A protein surface that mixes oily and charged groups sets a binder two tasks: it must cover the nonpolar side chains closely, and it must leave each nearby charge either a partner or access to water. The site considered here, on the sporulation and cell division protein SsgA from Cellulomonas, is such a surface, with valine-rich strands lying beside aspartates and an arginine. The binder is a nanobody, numbered sequentially along its chain. All structures and outcomes described here are computed predictions, and none comes from an experiment.

Target sequence: MSETGATPVLTSADCVLVRTSATVATTVHREGAHLVVHFLQPGGVTRWMWPCEVVAAALRHPGTVSGDDAVHVVADPDTADLVVTLDGAEGSVLLAVPGDAVRTALSR

Starting nanobody: QVQLQESGGGLVQAGGSLRLSCAASGNIFGIRFMGWYRQAPGKEREFVAGIYLGLTDYADSVKGRFTISRDNAKNTVYLQMNSLKPEDTAVYYCAAYDSDIKAFYWGQGTQVTVSS

A model of the two together, with the target as the first chain:
């Protein structure tokens, strides 16, 4: 019986959600070539998939926007935060994401 | 402490344009995000537009009509508002997020009134 695949190691973080001027509890974990990001909100959980290479490229080049289509990322050179915009069918969202949580998730 | 000073509000006819400005002063080293929110009479304050490290976000109701920009040398954010509608009538507040203290600062607001 295979022991693989069912129990990812989640990294917890508090992200700043600009639209509400508040923090949102967040988990991040890696599945293959994507980071799986869950935003834990009172009305339920919102799930996103961010390509690992988009995020890694932003971390290698702070201040330079990485990504295309639905996800844009830039690493703040002064605070270790990532600034992310997410474009979905229901509109866009701008976030500040703690970089340590993202780096940890990428390393797994 | 950070002070935010808005300017540029006023009365304008529907279809017209206004440009709002917000200058940040004081201990601004932690200021990363700046943006605009608005509150119409009897309604909750709502997000309008924001900018952080060159990335921008807009409320759906203003996309294509409003443009946010920032002059880092002046620590000033601008909101260019085009094709104004009566439903854009509100007090517009500048806000800034300080990443070091993890708190928002708010301006006193500037009135925008769009007449039909």
């Amino acid at each position: 019986m295979s022991e693989t695949g069912a129990t990812p190691v989640l990294t917890s973080a508090d992200c700043v959600l600009v639209r509400t001027s508040a923090t949102v509890a967040t988990t991040v974990h890696r599945e293959g070539a994507h980071l799986v990001v869950h935003f834990l909100q009172p009305g339920g959980v919102t799930r996103w998939m961010w390509p690992c290479e988009v995020v890694a490229a932003a971390l290698r080049h702070p201040g330079t926007v990485s990504g295309d289509d639905a996800v844009h990322v830039v690493a703040d050179p002064d605070t270790a935060d990532l600034v992310v915009t997410l474009d979905g069918a229901e509109g866009s969202v701008l976030l500040a994401v703690p970089g340590d949580a993202v780096r940890t998730a990428l390393s797994r | 402490q950070v002070q935010l000073q808005e300017s540029g509000g006023g009365l304008v006819q529907a279809g017209g344009s206004l440009r709002l400005s917000c200058a940040a002063s004081g201990n601004i080293f932690g200021i990363r995000f700046m943006g605009w929110y608005r509150q119409a009479p009897g309604k909750e304050r709502e997000f309008v537009a924001g900018i952080y490290l060159g990335l921008t976000d807009y409320a759906d109701s203003v996309k294509g009509r409003f443009t946010i920009s920032r002059d880092n040398a002046k620590n000033t954010v601008y909101l260019q508002m085009n094709s104004l509608k009566p439903e854009d009538t509100a007090v517009y507040y500048c806000a800034a997020y300080d990443s070091d203290i993890k708190a928002f600062y708010w301006g006193q607001g500037t009135q925008v009134t769009v007449s039909s």

Each variant is made from, and compared with, the best design so far, called the current lead. All edits are in the nanobody.

The first variant changes Leu53 to Tyr in CDR2 and Phe104 to Asn in CDR3. Leu53 rests against the target's Val74 and Asp76, and Phe104 against its Val16 and Ser21. The modelled interface deteriorates sharply, and no reliable binding arrangement emerges. Added bulk at one position or the loss of a ring at the other could be responsible, and the pair cannot tell us which.

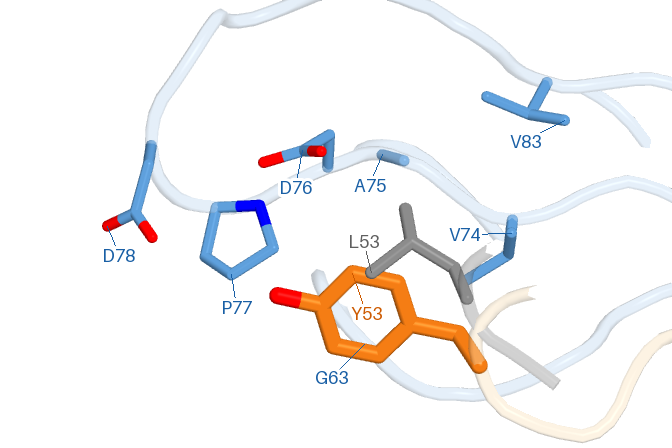
Leu53 to Tyr near target Val74, Asp76 and Pro77, with the old side chain in gray, the new one in orange and target residues in blue. Here and below, any dashes link polar atoms that lie close in one sampled model; the text counts only contacts that most of the models share.

In CDR1, Arg32 forms a salt bridge with the target's Asp76 and touches its Thr79. Changing Arg32 to Tyr improves the modelled interface, and this variant becomes the current lead. The ring lies along target Asp76, Pro77 and Asp78, while contacts shift elsewhere, with the binder's Tyr52 reaching target Val18 and its Leu55 reaching His72. A broad fit against this loop, or the accompanying adjustment of the pose, apparently outweighs the lost salt bridge.

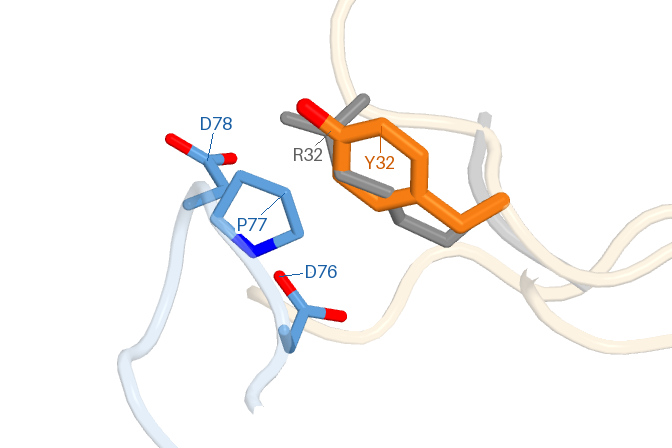
Arg32 to Tyr beside target Asp76, Pro77 and Asp78, with the old binder laid onto the new pose.

The next edit is Lys102 to Tyr, at a CDR3 residue that only grazes the target's Ser21. The modelled interface deteriorates. Tyr102 does make a hydrogen bond to target Asp81, so the contacts do not explain the result, although giving up a positive charge near an acidic patch may play a part.

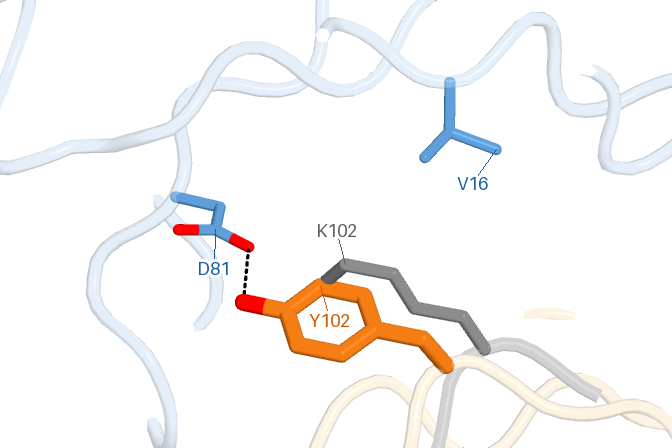
Lys102 to Tyr, shown with target Val16 and Asp81.

Two CDR2 neighbors change together, Thr56 to His and Asp57 to Gln. Thr56 brushes the target's Thr85, while Asp57 forms a salt bridge with its Arg19 and lies against Val93 and Leu94. A large deterioration of the modelled interface follows, leaving no dependable pose. Glutamine cannot supply the charge that paired with the arginine, a plausible cause, though the histidine may also contribute.

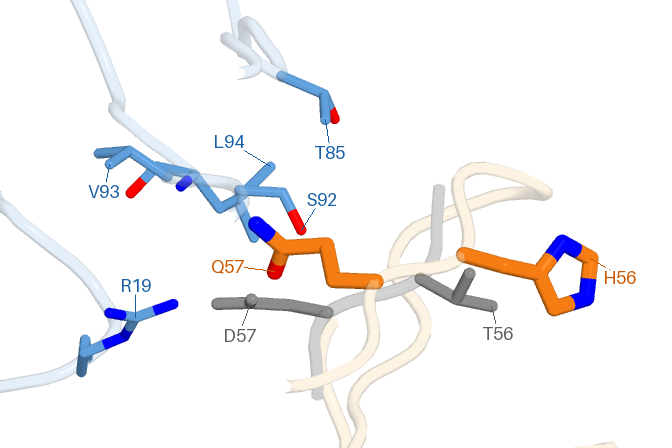
Thr56 to His and Asp57 to Gln near target Arg19, Thr85, Ser92 and Leu94.

Asp57 to Val, made alone, replaces that same partner of target Arg19, Val93 and Leu94. The modelled interface deteriorates severely, and the nanobody cannot be placed with confidence. Valine is close to aspartate in size but offers neither charge nor side-chain hydrogen bonds, which suggests that this position needs polar chemistry despite its nonpolar neighbors.

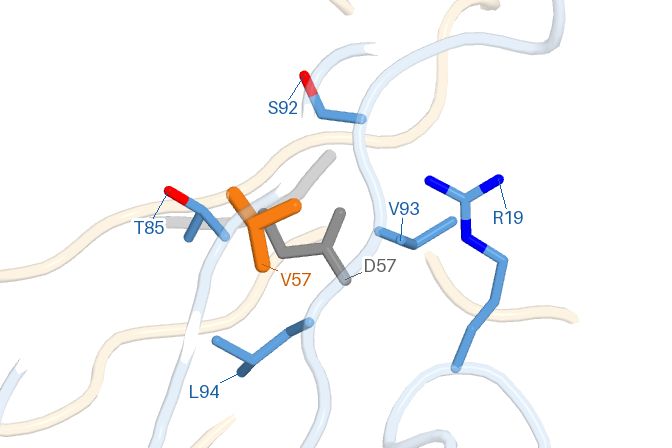
Asp57 to Val among target Arg19, Ser92, Val93 and Leu94.

Tyr52, also in CDR2, covers the target's Val18, Val83 and Leu94 and hydrogen bonds to its Asp76. With Tyr52 to Leu, the modelled interface deteriorates greatly, and no trustworthy pose is found. Leucine is hydrophobic, but it probably lacks the reach and flat face needed to span these residues, and it has no hydroxyl.

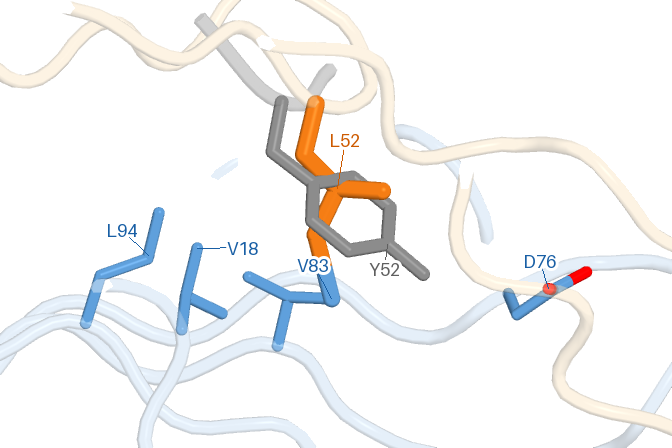
Tyr52 to Leu, with target Val18, Asp76, Val83 and Leu94.

Phe104 to Trp enlarges a CDR3 ring that, in the current lead, lies against the target's Ser21. The modelled interface improves, and the edit is carried forward. Trp104 keeps that contact, while in the binder's framework Tyr37 moves its hydrogen bond from the backbone of target Arg19 to that of Val18 and also touches Ser21, and Phe47 regains Val18. The larger ring may seat this side of the nanobody better, even though Tyr52 loses its contacts with target Val18 and Asp76.

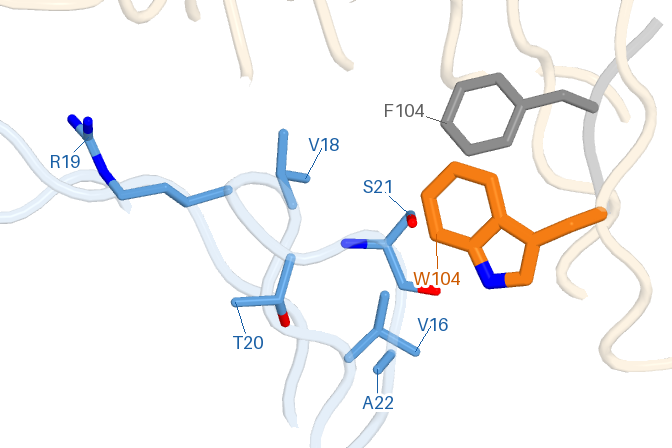
Phe104 to Trp beside target Val16, Val18 and Ser21.

The next variant combines Tyr32 to Lys with Asp100 to Leu in CDR3. Tyr32 lies along the target's Asp76, Pro77 and Asp78 and now hydrogen bonds to Asp78, while the binder's Asp100 presses against that same Asp78, like charge against like. The modelled interface improves, and both edits enter the current lead. Lys32 forms salt bridges with target Asp76 and Asp78, Leu100 settles against Thr79, and Tyr52 recovers its contact with Val18. Adding a positive charge and removing a negative one both make sense beside an acidic loop, but neither edit can be credited separately.

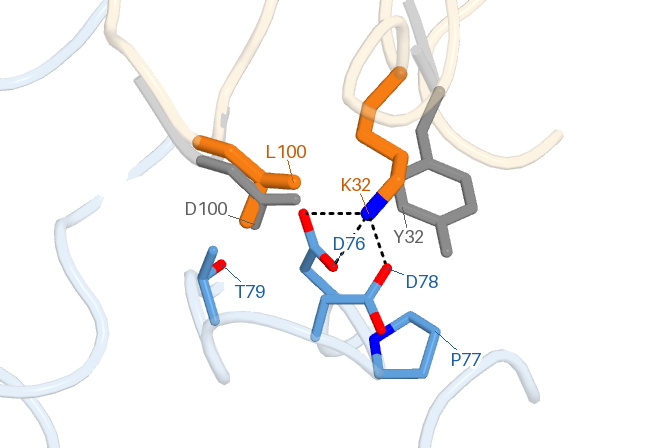
Tyr32 to Lys and Asp100 to Leu at the target loop from Asp76 to Thr79.

Tyr52 to Met is paired with Tyr97 to Arg in CDR3. At this stage Tyr52 spans the target's Val18, Val83, Leu94 and Ala96, and Tyr97 touches its Val16. The modelled interface deteriorates. Met52 retains only target Val18 and Val83. Arg97 hydrogen bonds to target Ser21 and the backbone of Val18, while the binder's Tyr37 loses its contacts with both. The new polar bonds seem not to repay the loss of aromatic packing.

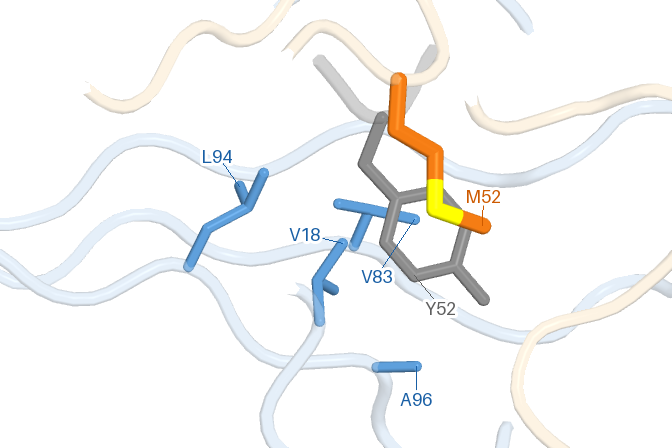
Tyr52 to Met, with target Val18, Val83, Leu94 and Ala96.

Tyr52 to Met alone tests the ring's hold on that same nonpolar patch. Here too the modelled interface deteriorates. Methionine reaches target Val83, Leu94 and Ala96 but misses Val18. This edit is therefore costly even without Arg97, and together with the leucine result it suggests that the patch prefers a broad ring to an aliphatic chain.

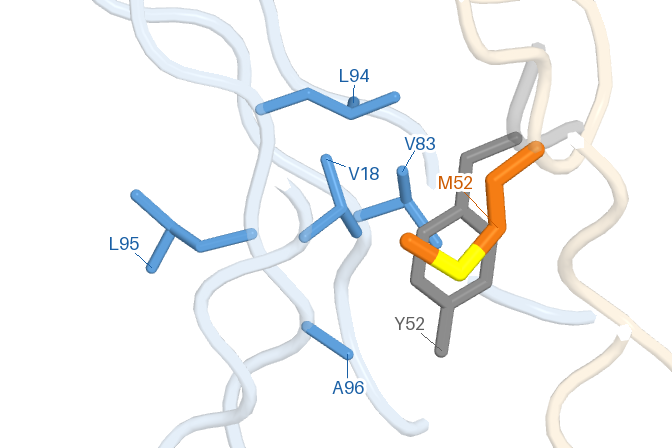
Tyr52 to Met as a single edit, near target Val18, Val83, Leu94 and Ala96.

Thr56 to His is now made by itself, at a residue that skims the target's Thr85 and Leu94. The modelled interface is essentially unchanged, and the current lead stays. Histidine makes the same faint contacts, as expected of a peripheral position. This points to Gln57 as the likelier problem in the earlier pair, although that pair was made on a different lead.

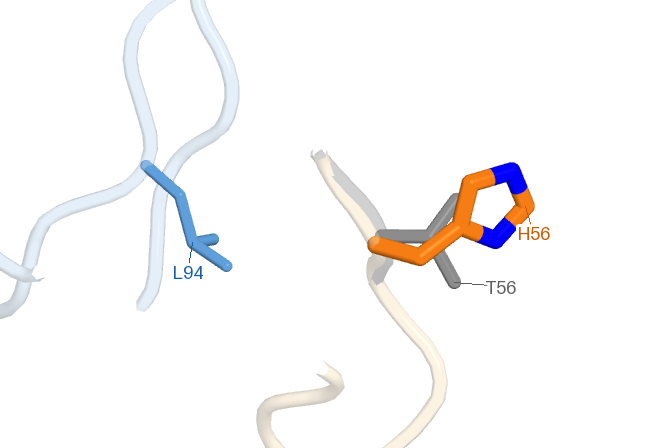
Thr56 to His next to target Leu94.

Lys102 has no lasting contact with the target in the current lead. Changing Lys102 to Arg leaves the modelled interface about as it was, and the edit is not kept. Arginine forms a salt bridge with target Asp81, but an exposed ion pair competes with water and may add little. Since tyrosine fared worse here, keeping the charge may matter more than making the contact.

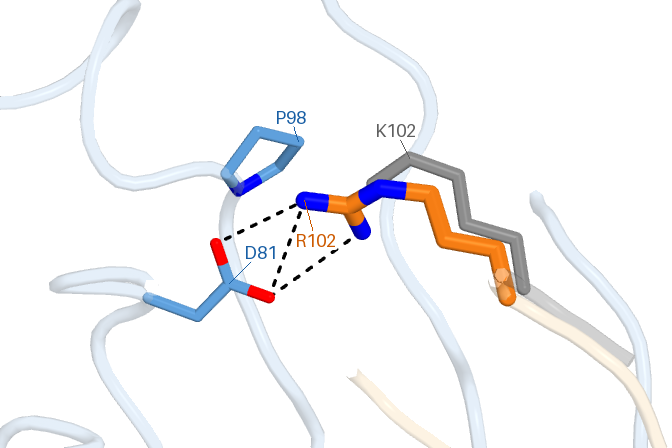
Lys102 to Arg, with target Asp81 and Pro98.

Another variant joins Leu55 to Phe with Asp57 to Gln. Leu55 nestles among the target's Val65, His72, Val73, Val74, Val83, Val84 and Thr85, and Asp57 now hydrogen bonds to its Ser92 and touches Leu94. The modelled interface deteriorates. Phe55 gains target Leu94 but loses Val73 and Val84, Gln57 bonds to the backbone of Ser92, and the binder's Lys32 loses its salt bridge with Asp76. A rigid ring may fit this hollow less well, but losing Asp57 could equally account for the result.

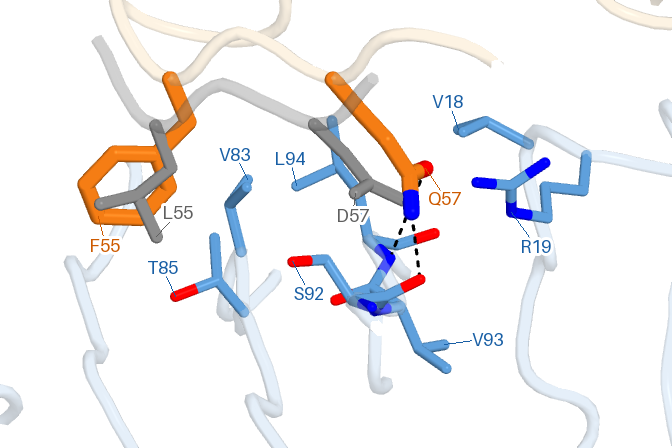
Leu55 to Phe and Asp57 to Gln near target Val83, Thr85, Ser92 and Leu94.

Leu53 to Tyr returns as a single edit, with the leucine still against the target's Val74 and Asp76. The modelled interface deteriorates by a wide margin. Tyrosine keeps both contacts and adds Pro77, yet its neighbors suffer: Lys32 loses the salt bridge with target Asp76, Tyr52 loses Val18 and Leu55 loses His72. The ring is probably too bulky and displaces the surrounding loops. It may also have been enough to spoil the first variant, leaving the effect of Asn104 unknown.

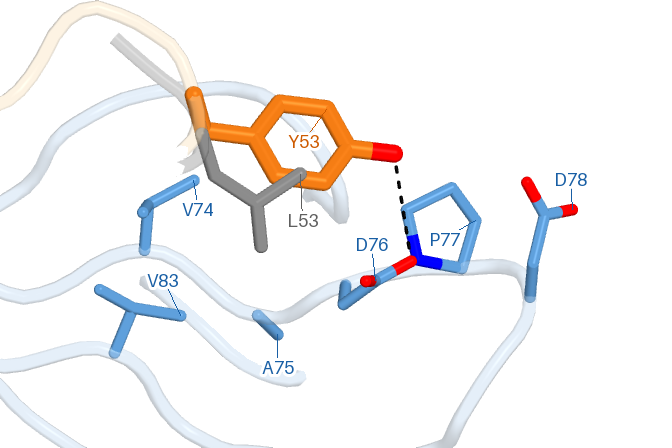
Leu53 to Tyr alone, beside target Val74, Asp76 and Pro77.

Tyr52 to Pro and Leu53 to Thr together alter the residues covering the target's Val18, Val83, Leu94 and Ala96 and its Val74 and Asp76, respectively. The deterioration of the modelled interface is severe, and no convincing pose remains. Both replacements offer less nonpolar surface, and proline may also distort the CDR2 backbone.

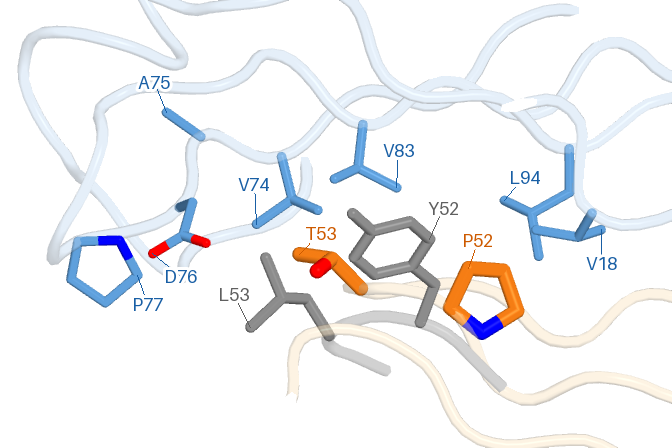
Tyr52 to Pro and Leu53 to Thr near target Val18, Val74, Asp76 and Val83, with the variant laid onto the earlier design's pose.

Tyr52 to Ala comes with Leu55 to Thr, changing both the ring over target Val18, Val83, Leu94 and Ala96 and the leucine in the hollow around Val74. The modelled interface deteriorates steeply. Ala52 touches only target Val83, and Thr55 makes just glancing contact with Val74, Thr85 and Leu94. The shorter side chains presumably leave much of the hydrophobic face uncovered, though their shares of the loss cannot be separated.

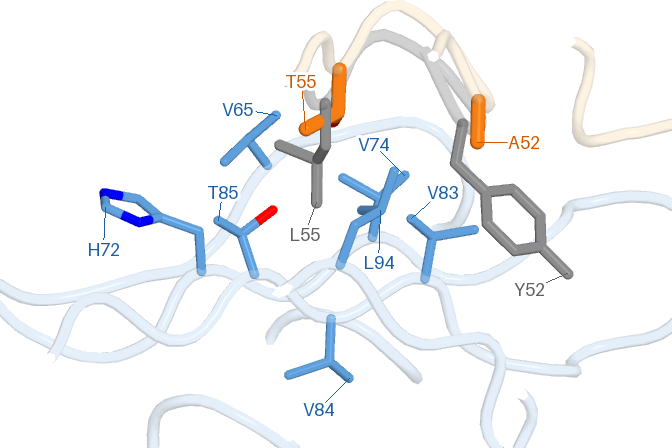
Tyr52 to Ala and Leu55 to Thr, with target Val65, His72, Val74, Val83 and Leu94.

Asp57 to Tyr is combined with Tyr97 to Gln. The aspartate contacts the target's Ser92 and Leu94, and the tyrosine its Val16. Again the modelled interface deteriorates heavily, with no reliable placement of the nanobody. This fits a need for a small acidic residue at position 57, but the lost ring at 97 may contribute.

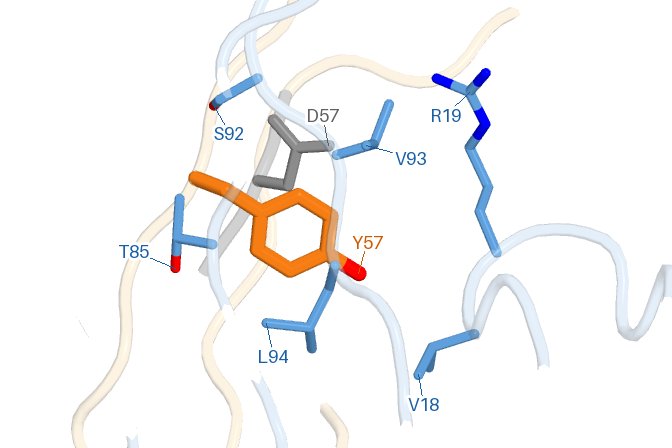
Asp57 to Tyr near target Arg19, Ser92 and Leu94.

Ile31 to Val trims a CDR1 residue that has no steady contact with the target. The modelled interface holds level, and the current lead is retained. Valine makes no steady contact either, so the missing methyl group probably has little bearing on the fit.

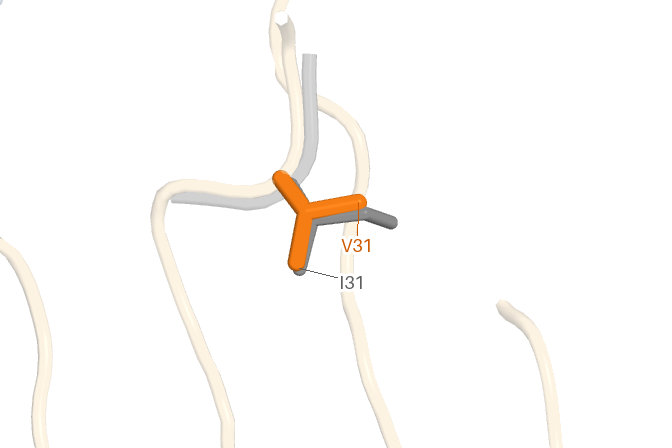
Ile31 to Val, with no target residue close enough to be drawn.

The best design overall is the lead carrying Arg32 to Lys (by way of Tyr), Asp100 to Leu and Phe104 to Trp. Its modelled interface is greatly improved over the starting one and is predicted with confidence. In this complex Trp104 touches target Val16 and Ser21 and hydrogen bonds to the Ser21 backbone, and the binder's Ser99 hydrogen bonds to target Asp76.

Final nanobody: QVQLQESGGGLVQAGGSLRLSCAASGNIFGIKFMGWYRQAPGKEREFVAGIYLGLTDYADSVKGRFTISRDNAKNTVYLQMNSLKPEDTAVYYCAAYDSLIKAWYWGQGTQVTVSS

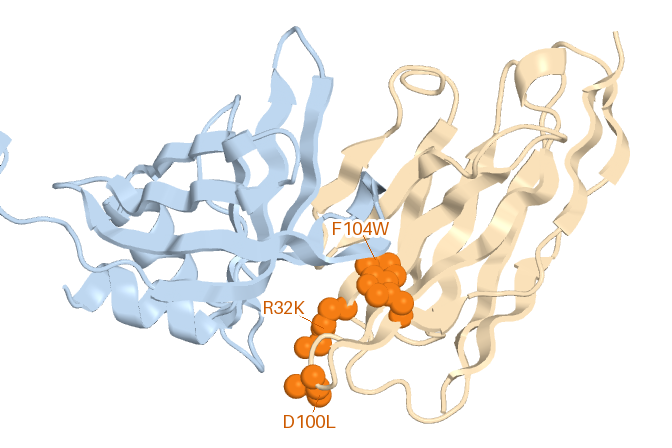
The whole final complex, with the target in pale blue, the binder in pale orange and the side chains that differ from the start as orange spheres.

Against this target, the predictions favor a CDR2 that closely matches the valine-rich strands. That means tyrosine at 52 to span target Val18, Val83 and Leu94, and leucine at 53 against Val74. Leucine at 55 fills the neighboring hollow, although it was only ever replaced alongside another edit. Aspartate is favored at 57, near target Arg19 and Ser92, where every variant that removed it fared worse.

Beside the target's Asp76 and Asp78, the predictions favor lysine at 32 together with an uncharged leucine at 100. Near its Val16 and Ser21, they favor tryptophan at 104, with framework Tyr37 and Phe47 supporting the contact around Val18. Positions 31 and 56 tolerate the substitutions tried, and 102 accepts lysine or arginine. The changes to avoid are a nonaromatic residue at 52, a bulky ring at 53, loss of the acid at 57 and tyrosine at 102. A negative charge facing the acidic loop also looks unfavorable, and an extra hydrogen bond or salt bridge at the rim is not by itself a reason to expect tighter binding.